# Nanobody substitutions at the interface with copper resistance protein C

Target, copper resistance protein C: MSMKKLLTAGALLASLAVTSQAFAHAHLKSQTPAADSTVTAPADLRLVFSEGVEAAFTKVVITHDGAPVAVKPLTTEGDKKTLIVTPEAPLTAGEYKVEWHAVSVDTHKSEGAYQFKVGQ

Starting nanobody (the binder), numbered sequentially along the chain: EVQLVESGGGLVQTGGSLRLSCTASGSISRFDGMGWYRQVPGTQYELVAGITDRGTTNYEDSVKGRFTISRDNAKNTLYLQMNSLKPEDTGMYYCAGLAEDEPALSWGQGTQVTVSS

Predicted complex (target, then binder):
Amino acid sequence: MSMKKLLTAGALLASLAVTSQAFAHAHLKSQTPAADSTVTAPADLRLVFSEGVEAAFTKVVITHDGAPVAVKPLTTEGDKKTLIVTPEAPLTAGEYKVEWHAVSVDTHKSEGAYQFKVGQ
Amino acid sequence: EVQLVESGGGLVQTGGSLRLSCTASGSISRFDGMGWYRQVPGTQYELVAGITDRGTTNYEDSVKGRFTISRDNAKNTLYLQMNSLKPEDTGMYYCAGLAEDEPALSWGQGTQVTVSS
């Protein structure tokens, strides 16, 4: 068996392995404000995911000291990897809990939660 | 278990229009969000239009101004009005819905849309 035939077979196997990664779930990689941080009131929240998420199927619930915070319709940017959550009114001081339920571009659900504080 | 069935696909010339329908076997009010995916041969699935249970719509840039999504809960039907069709709109179109009690999207079988030049 020649070295060229072995290299061709290896390339085909690598191609098959790449297609299996299309089923990965979206995971929250970072957020602003950062989890467990204390910040000045931000204009919006930005959730950065490992892959694109669909705003039409994604939900974000924010509570401020136990009370719901009204938000505008969700938007995305950066190949749908950044989810933008814009409060209807400026955030005030206190503790904020963020619960998210996302659907990735690969059509799978994922969810999580984090918290941050607004100081001053 | 709710099943989704698409219809309204077909062959149309560039600049033409089609209206896709998606009928549910049960109540579509159980879906928090619904949408239309398309797959152009050789590509990944793309959500081209979505609508929430409150009526907020979301569109891919390539279809904005040409496609209109709507849902009629009384008829258990999701629609996609497609105007000013282009050859790049050719593909298999799938209705999808997200139910709170399901781990993943519910999908229909698809309807073919073919736009000739």

All structures and effects on binding were computed rather than measured.

## Side chains in CDR2 and CDR3

Once Asn58Gly was introduced into the starting binder, binding was expected to decrease. Binder Asn58, in CDR2, had only grazed target Ala55 and Ala56, yet the glycine variant could not be placed on the target with confidence. Glycine removes the side chain and loosens the backbone, and either effect may have unsettled this edge of the interface. The starting binder remained the current lead.

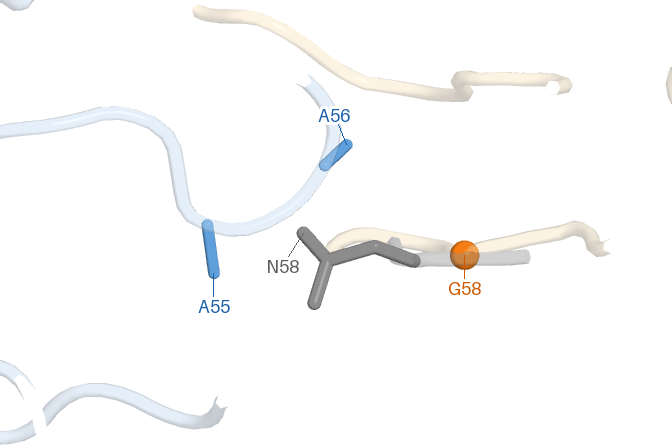
Asn58Gly beside target Ala55 and Ala56, with the old side chain in gray, the new one in orange and target residues in blue. Dashes in these pictures mark polar contacts in a single prediction; the discussion ignores those that don't recur across predictions.

For Asn58Leu/Leu105Pro, predicted binding was lower. Binder Leu105, in CDR3, had rested against target Phe57 and Thr107, whereas Asn58 made only marginal contact. No reliable binding mode emerged for the variant. Proline shortens the reach of the side chain and constrains the backbone, but this design could not separate its effect from that of the leucine at position 58.

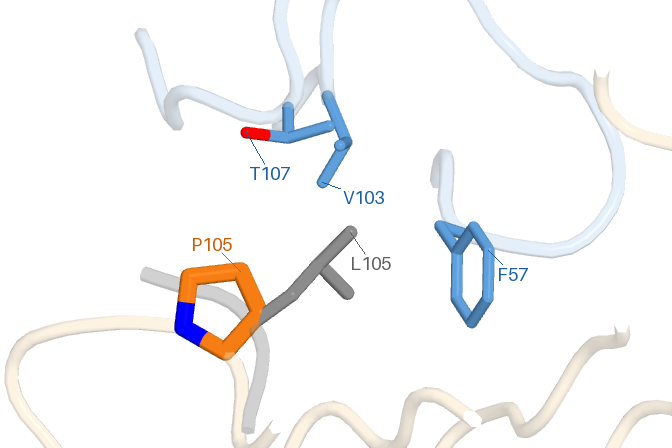
Leu105Pro near target Phe57, Val103 and Thr107, with the variant overlaid on the earlier design's pose.

The Glu100Lys variant showed essentially unchanged predicted binding. Neither glutamate nor lysine at this CDR3 position kept a consistent contact with the target, which probably explains why a full charge reversal mattered so little in this background. Glu100 was retained.

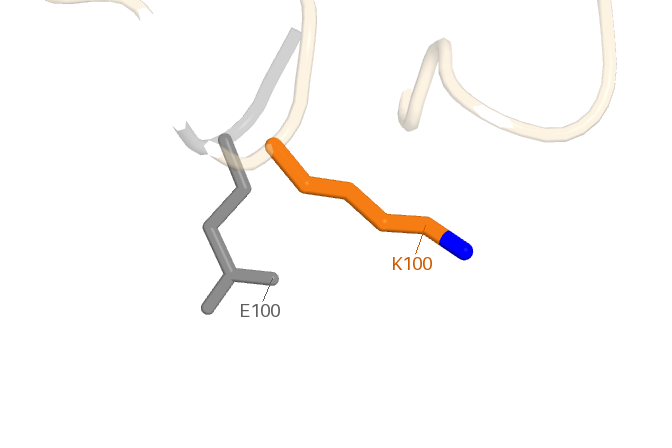
Glu100Lys, with the old binder overlaid on the new pose and no target residue close enough to draw.

Carrying Ile51Val, the binder was predicted to bind much like the current lead. Both β-branched residues at this CDR2 position merely brushed target Ala56, so the missing methylene had little to contribute there. Elsewhere, binder Glu100 gained a backbone hydrogen bond to target Lys109, while binder Tyr37 lost its contact with target Thr107. These changes may have offset each other, and the substitution was not carried forward.

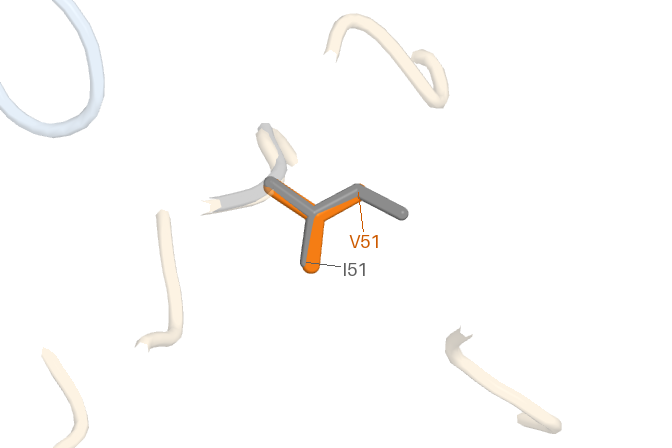
Ile51Val, with the old binder overlaid on the new pose and no target residue within drawing range.

## The surface facing target Ala56 and Phe57

Adding Ala96Phe to the binder was expected to weaken binding. Binder Ala96, at the base of CDR3, lay just within reach of target Phe57. A second aromatic ring might in principle have stacked with it, but the variant had no dependable placement on the target. The likely explanation was that the space beside Phe57 accommodated a methyl group and little more.

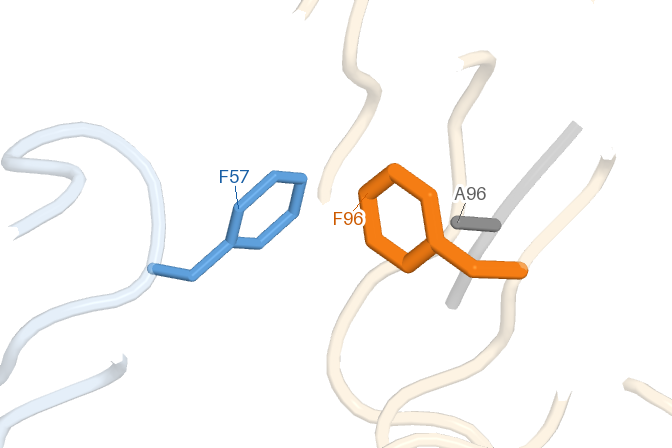
Ala96Phe next to target Phe57.

With Leu105Tyr in place, binding was expected to fall relative to the current lead. Leucine had supplied a compact aliphatic surface to target Phe57 and Thr107, and with tyrosine the arrangement of the complex became uncertain. A longer, rigid ring ending in a hydroxyl group may have fitted this patch less well than the branched leucine.

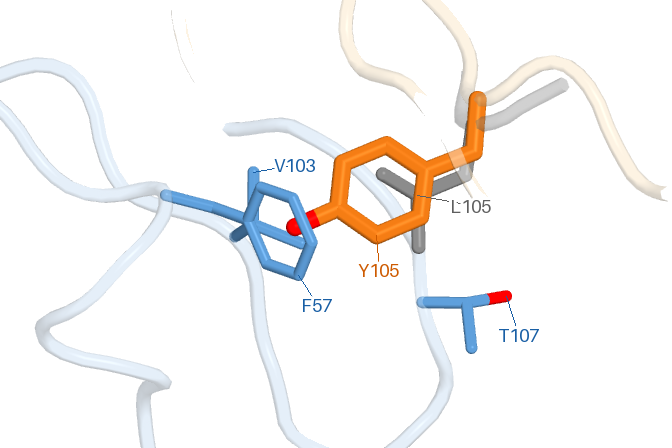
Leu105Tyr near target Phe57, Val103 and Thr107, with the variant superposed on the earlier design's pose.

For Gly50Arg, modelled binding was lower. Binder Gly50, in CDR2, had made glancing contact with target Ala56, and the arginine variant yielded no convincing complex. The absence of a side chain probably let this part of the target approach closely, leaving little room for a long, charged residue.

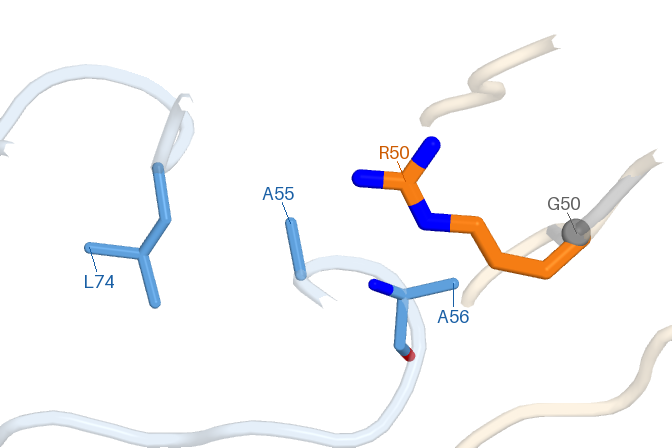
Gly50Arg near target Ala55, Ala56 and Leu74, with the variant overlaid on the earlier design's pose.

The Gly33Ala variant showed better predicted binding and became the current lead. In CDR1, glycine had only skimmed target Ala56 and Phe57, whereas alanine sat against Phe57. The added methyl group plausibly filled a small gap beside the aromatic ring. The gain came despite binder Glu60 moving close to target Glu54, a pairing of like charges that would ordinarily be unfavorable.

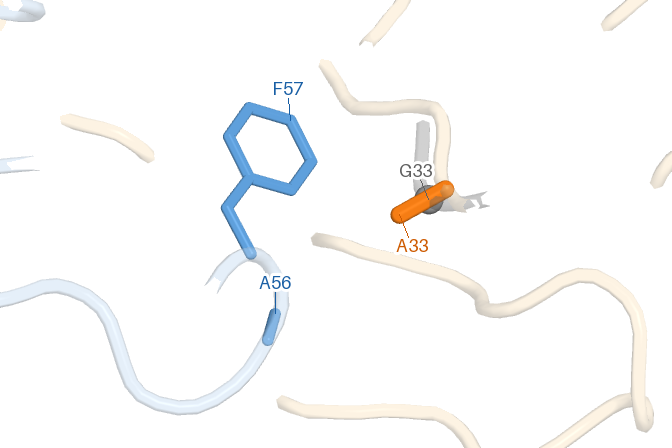
Gly33Ala beside target Ala56 and Phe57.

Carrying Leu105Pro, the binder was predicted to bind far worse than the current lead, which now contained Ala33. Binder Leu105 had lain against target Phe57, and the proline variant could not be positioned reliably. Proline at this site was therefore damaging without any change at position 58. Together with the tyrosine result, this suggested that the site depended on the shape of leucine, although proline may also have distorted the CDR3 backbone.

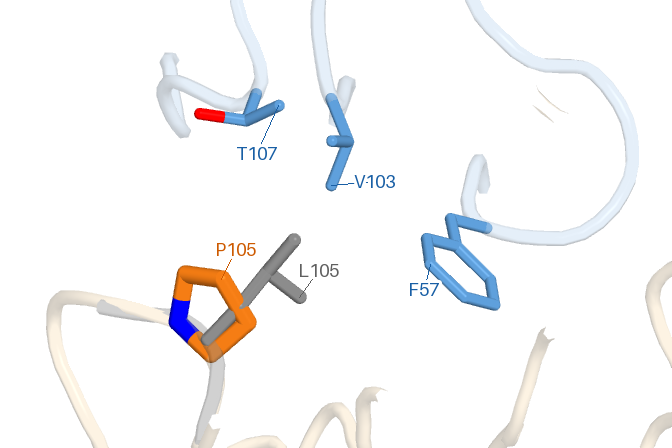
Leu105Pro near target Phe57, Val103 and Thr107, with the variant superposed on the earlier design's pose.

## The CDR2 turn and the CDR3 loop

Adding Arg54Asp to the binder was expected to make binding weaker. Neither residue at this CDR2 position engaged the target consistently, but the binder shifted as a whole. Binder Glu100 and Pro103 gained backbone hydrogen bonds to target Lys109, and binder Ala104 met target His108. The like-charge approach of binder Glu60 to target Glu54 disappeared, as did the contact of binder Tyr37 with target Thr107. These mostly favorable-looking changes did not explain the decline, and Arg54 was kept.

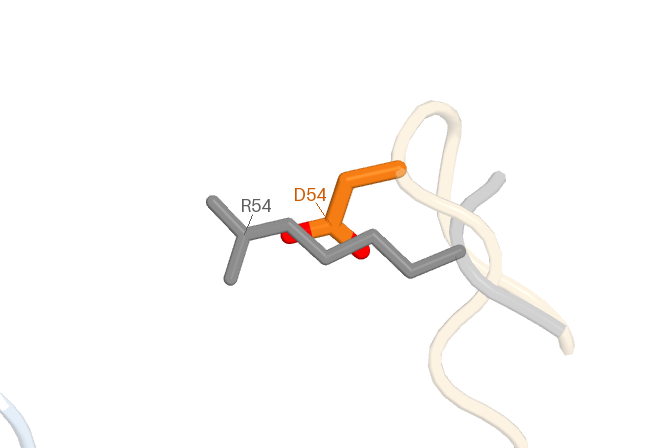
Arg54Asp, with no target residue near enough to be drawn.

Once Leu98Asn was introduced, binding was expected to increase relative to the current lead. Leucine at this CDR3 position had made nonpolar contact with target Phe57, Val103 and Lys109. Asparagine stayed against Phe57 and formed hydrogen bonds to the Phe57 backbone and to Lys109. An amide can both donate and accept hydrogen bonds, so it probably satisfied polar groups that leucine could only cover. The design containing Ala33 and Asn98 became the current lead.

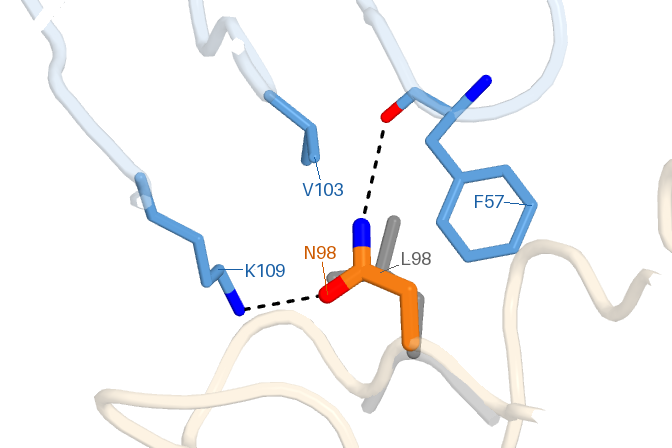
Leu98Asn among target Phe57, Val103 and Lys109.

For Gly97Tyr, predicted binding was lower. Tyrosine, like glycine, made only slight contact with target Phe57. Farther along CDR3, binder Pro103 and Leu105 formed main-chain hydrogen bonds with target Lys109 and Thr107, respectively, and binder Ala104 reached target His108. The approach of binder Glu60 to target Glu54 was also relieved. However, binder Asn98 lost its hydrogen bond to the Phe57 backbone, suggesting that a bulky neighbor had rearranged the loop at a cost the new contacts did not repay.

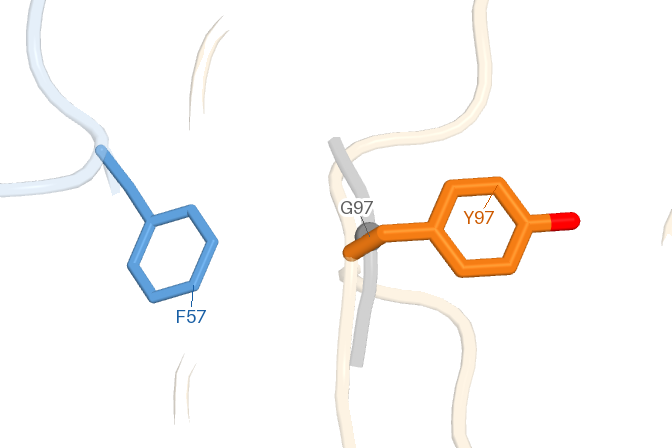
Gly97Tyr near target Phe57.

The Ala96Leu variant showed far poorer predicted binding. Leucine made no more contact with target Phe57 than alanine had. Binder Tyr37 gained a hydrogen bond to target Glu54, binder Leu105 gained contact with target Thr107, and binder Glu60 no longer sat close to Glu54. Against this, binder Asn58 left target Ala56, and binder Asn98 again lost its bond to the Phe57 backbone. As with phenylalanine, extra bulk at position 96 appeared to disturb the surrounding fit.

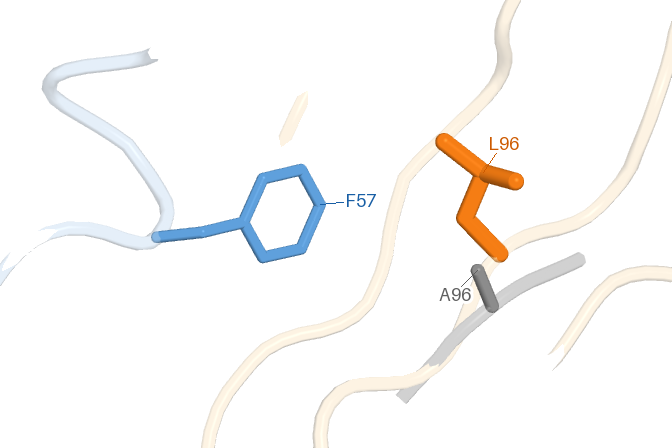
Ala96Leu next to target Phe57.

Carrying Ala104Leu/Leu105Pro, the binder was predicted to bind much worse than the current lead. Binder Ala104 had lightly touched target Lys109, and binder Leu105 had nestled against target Phe57 and Val103. The variant gave no trustworthy model of the complex. Because proline alone had been similarly damaging in an earlier background, the design revealed little about leucine at position 104.

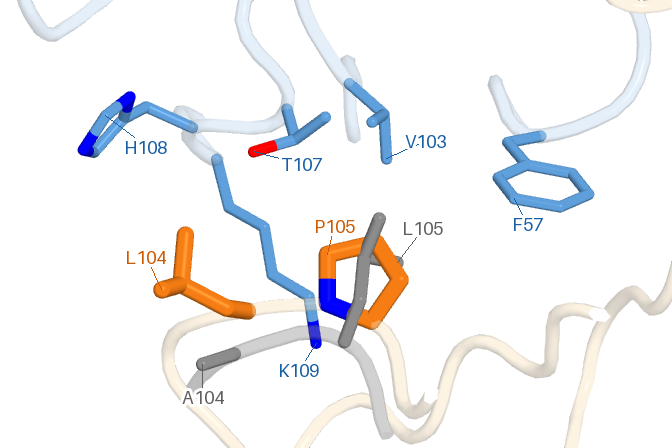
Ala104Leu/Leu105Pro near target Phe57, Val103, Thr107, His108 and Lys109.

## CDR1 and its neighbors near target Lys59

Adding Asp32Tyr/Ala33Gly to the binder was expected to tighten binding. Binder Asp32 had formed a salt bridge with target Lys59 in the starting complex, but was only in marginal contact with it in the current lead. Tyrosine lay against both target Phe57 and Lys59, a setting in which an aromatic ring can meet another ring and the aliphatic stem of a lysine. The restored Gly33 once more only skimmed target Ala56 and Phe57. Binder Thr52 also settled against Ala56, and binder Glu60 moved away from target Glu54.

Glycine may have made room for the new arrangement, but tyrosine was not tested with Ala33, so the gain could be assigned only to the pair. This design, which retained Asn98, became the current lead.

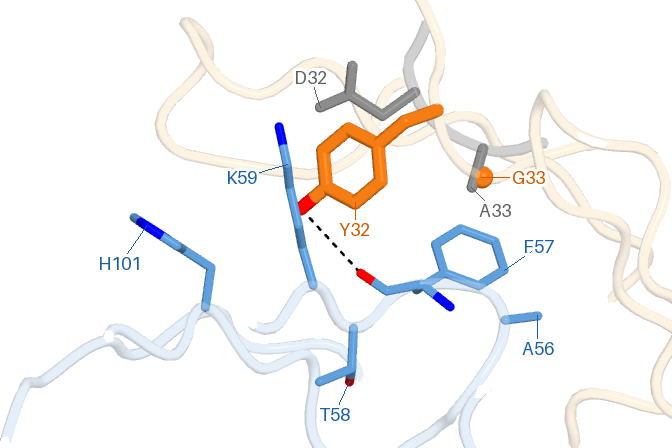
Asp32Tyr/Ala33Gly near target Ala56, Phe57, Thr58, Lys59 and His101.

Once Gly33Tyr/Gly97Ile was introduced, binding was expected to decrease sharply relative to the current lead. Binder Tyr33 reached target Phe57 and Lys59, while Ile97 lacked even the slight Phe57 contact that glycine had made. Binder Tyr32 lost its contact with Lys59, binder Glu100 lost its salt bridge to the same lysine, and binder Thr52 left target Ala56. The new ring may have competed with Tyr32, or isoleucine may have strained CDR3, but the two effects could not be separated. Neither substitution was retained.

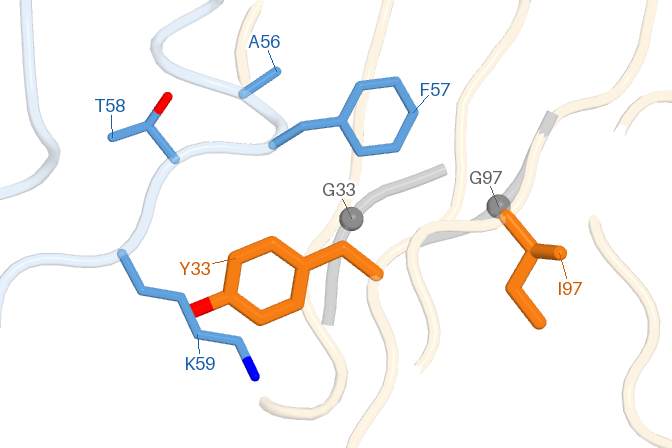
Gly33Tyr/Gly97Ile near target Ala56, Phe57, Thr58 and Lys59.

## The assembled interface

The best design overall differed from the starting binder by Asp32Tyr/Leu98Asn, position 33 having returned to glycine. It was predicted to bind far better than the starting binder, although its interface was modelled with only moderate confidence.

Final nanobody: EVQLVESGGGLVQTGGSLRLSCTASGSISRFYGMGWYRQVPGTQYELVAGITDRGTTNYEDSVKGRFTISRDNAKNTLYLQMNSLKPEDTGMYYCAGNAEDEPALSWGQGTQVTVSS

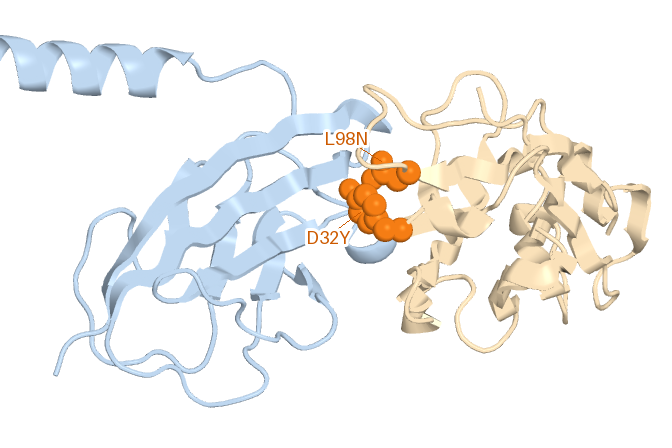
The whole final complex, with the target in pale blue, the binder in pale orange and side chains that differ from the start as orange spheres.

The predictions favored a binder built around target Phe57, which was surrounded by binder Tyr32, Leu47, Ala96, Asn98 and Leu105. The preferred side chains were an aromatic ring at position 32, in combination with Gly33, a small amide at 98 that could bond to the Phe57 backbone and target Lys109, and leucine at 105, which also covered target Val103 and Thr107. Binder Tyr37 and Trp107 flanked Thr107, binder Thr52 and Asn58 met target Ala56, and binder Thr56 met target Pro73. At the margins, binder Glu60 and Glu100 paired with target Lys80 and Lys59, respectively, while binder Ala99 and Glu102 made backbone hydrogen bonds to Lys109.

The predictions also favored keeping binder positions 33, 50, 96 and 97 small, and retaining Arg54 and Asn58. They argued against proline or tyrosine at 105, and against added bulk that cost Asn98 its hydrogen bond to the backbone of target Phe57, even when new contacts appeared elsewhere.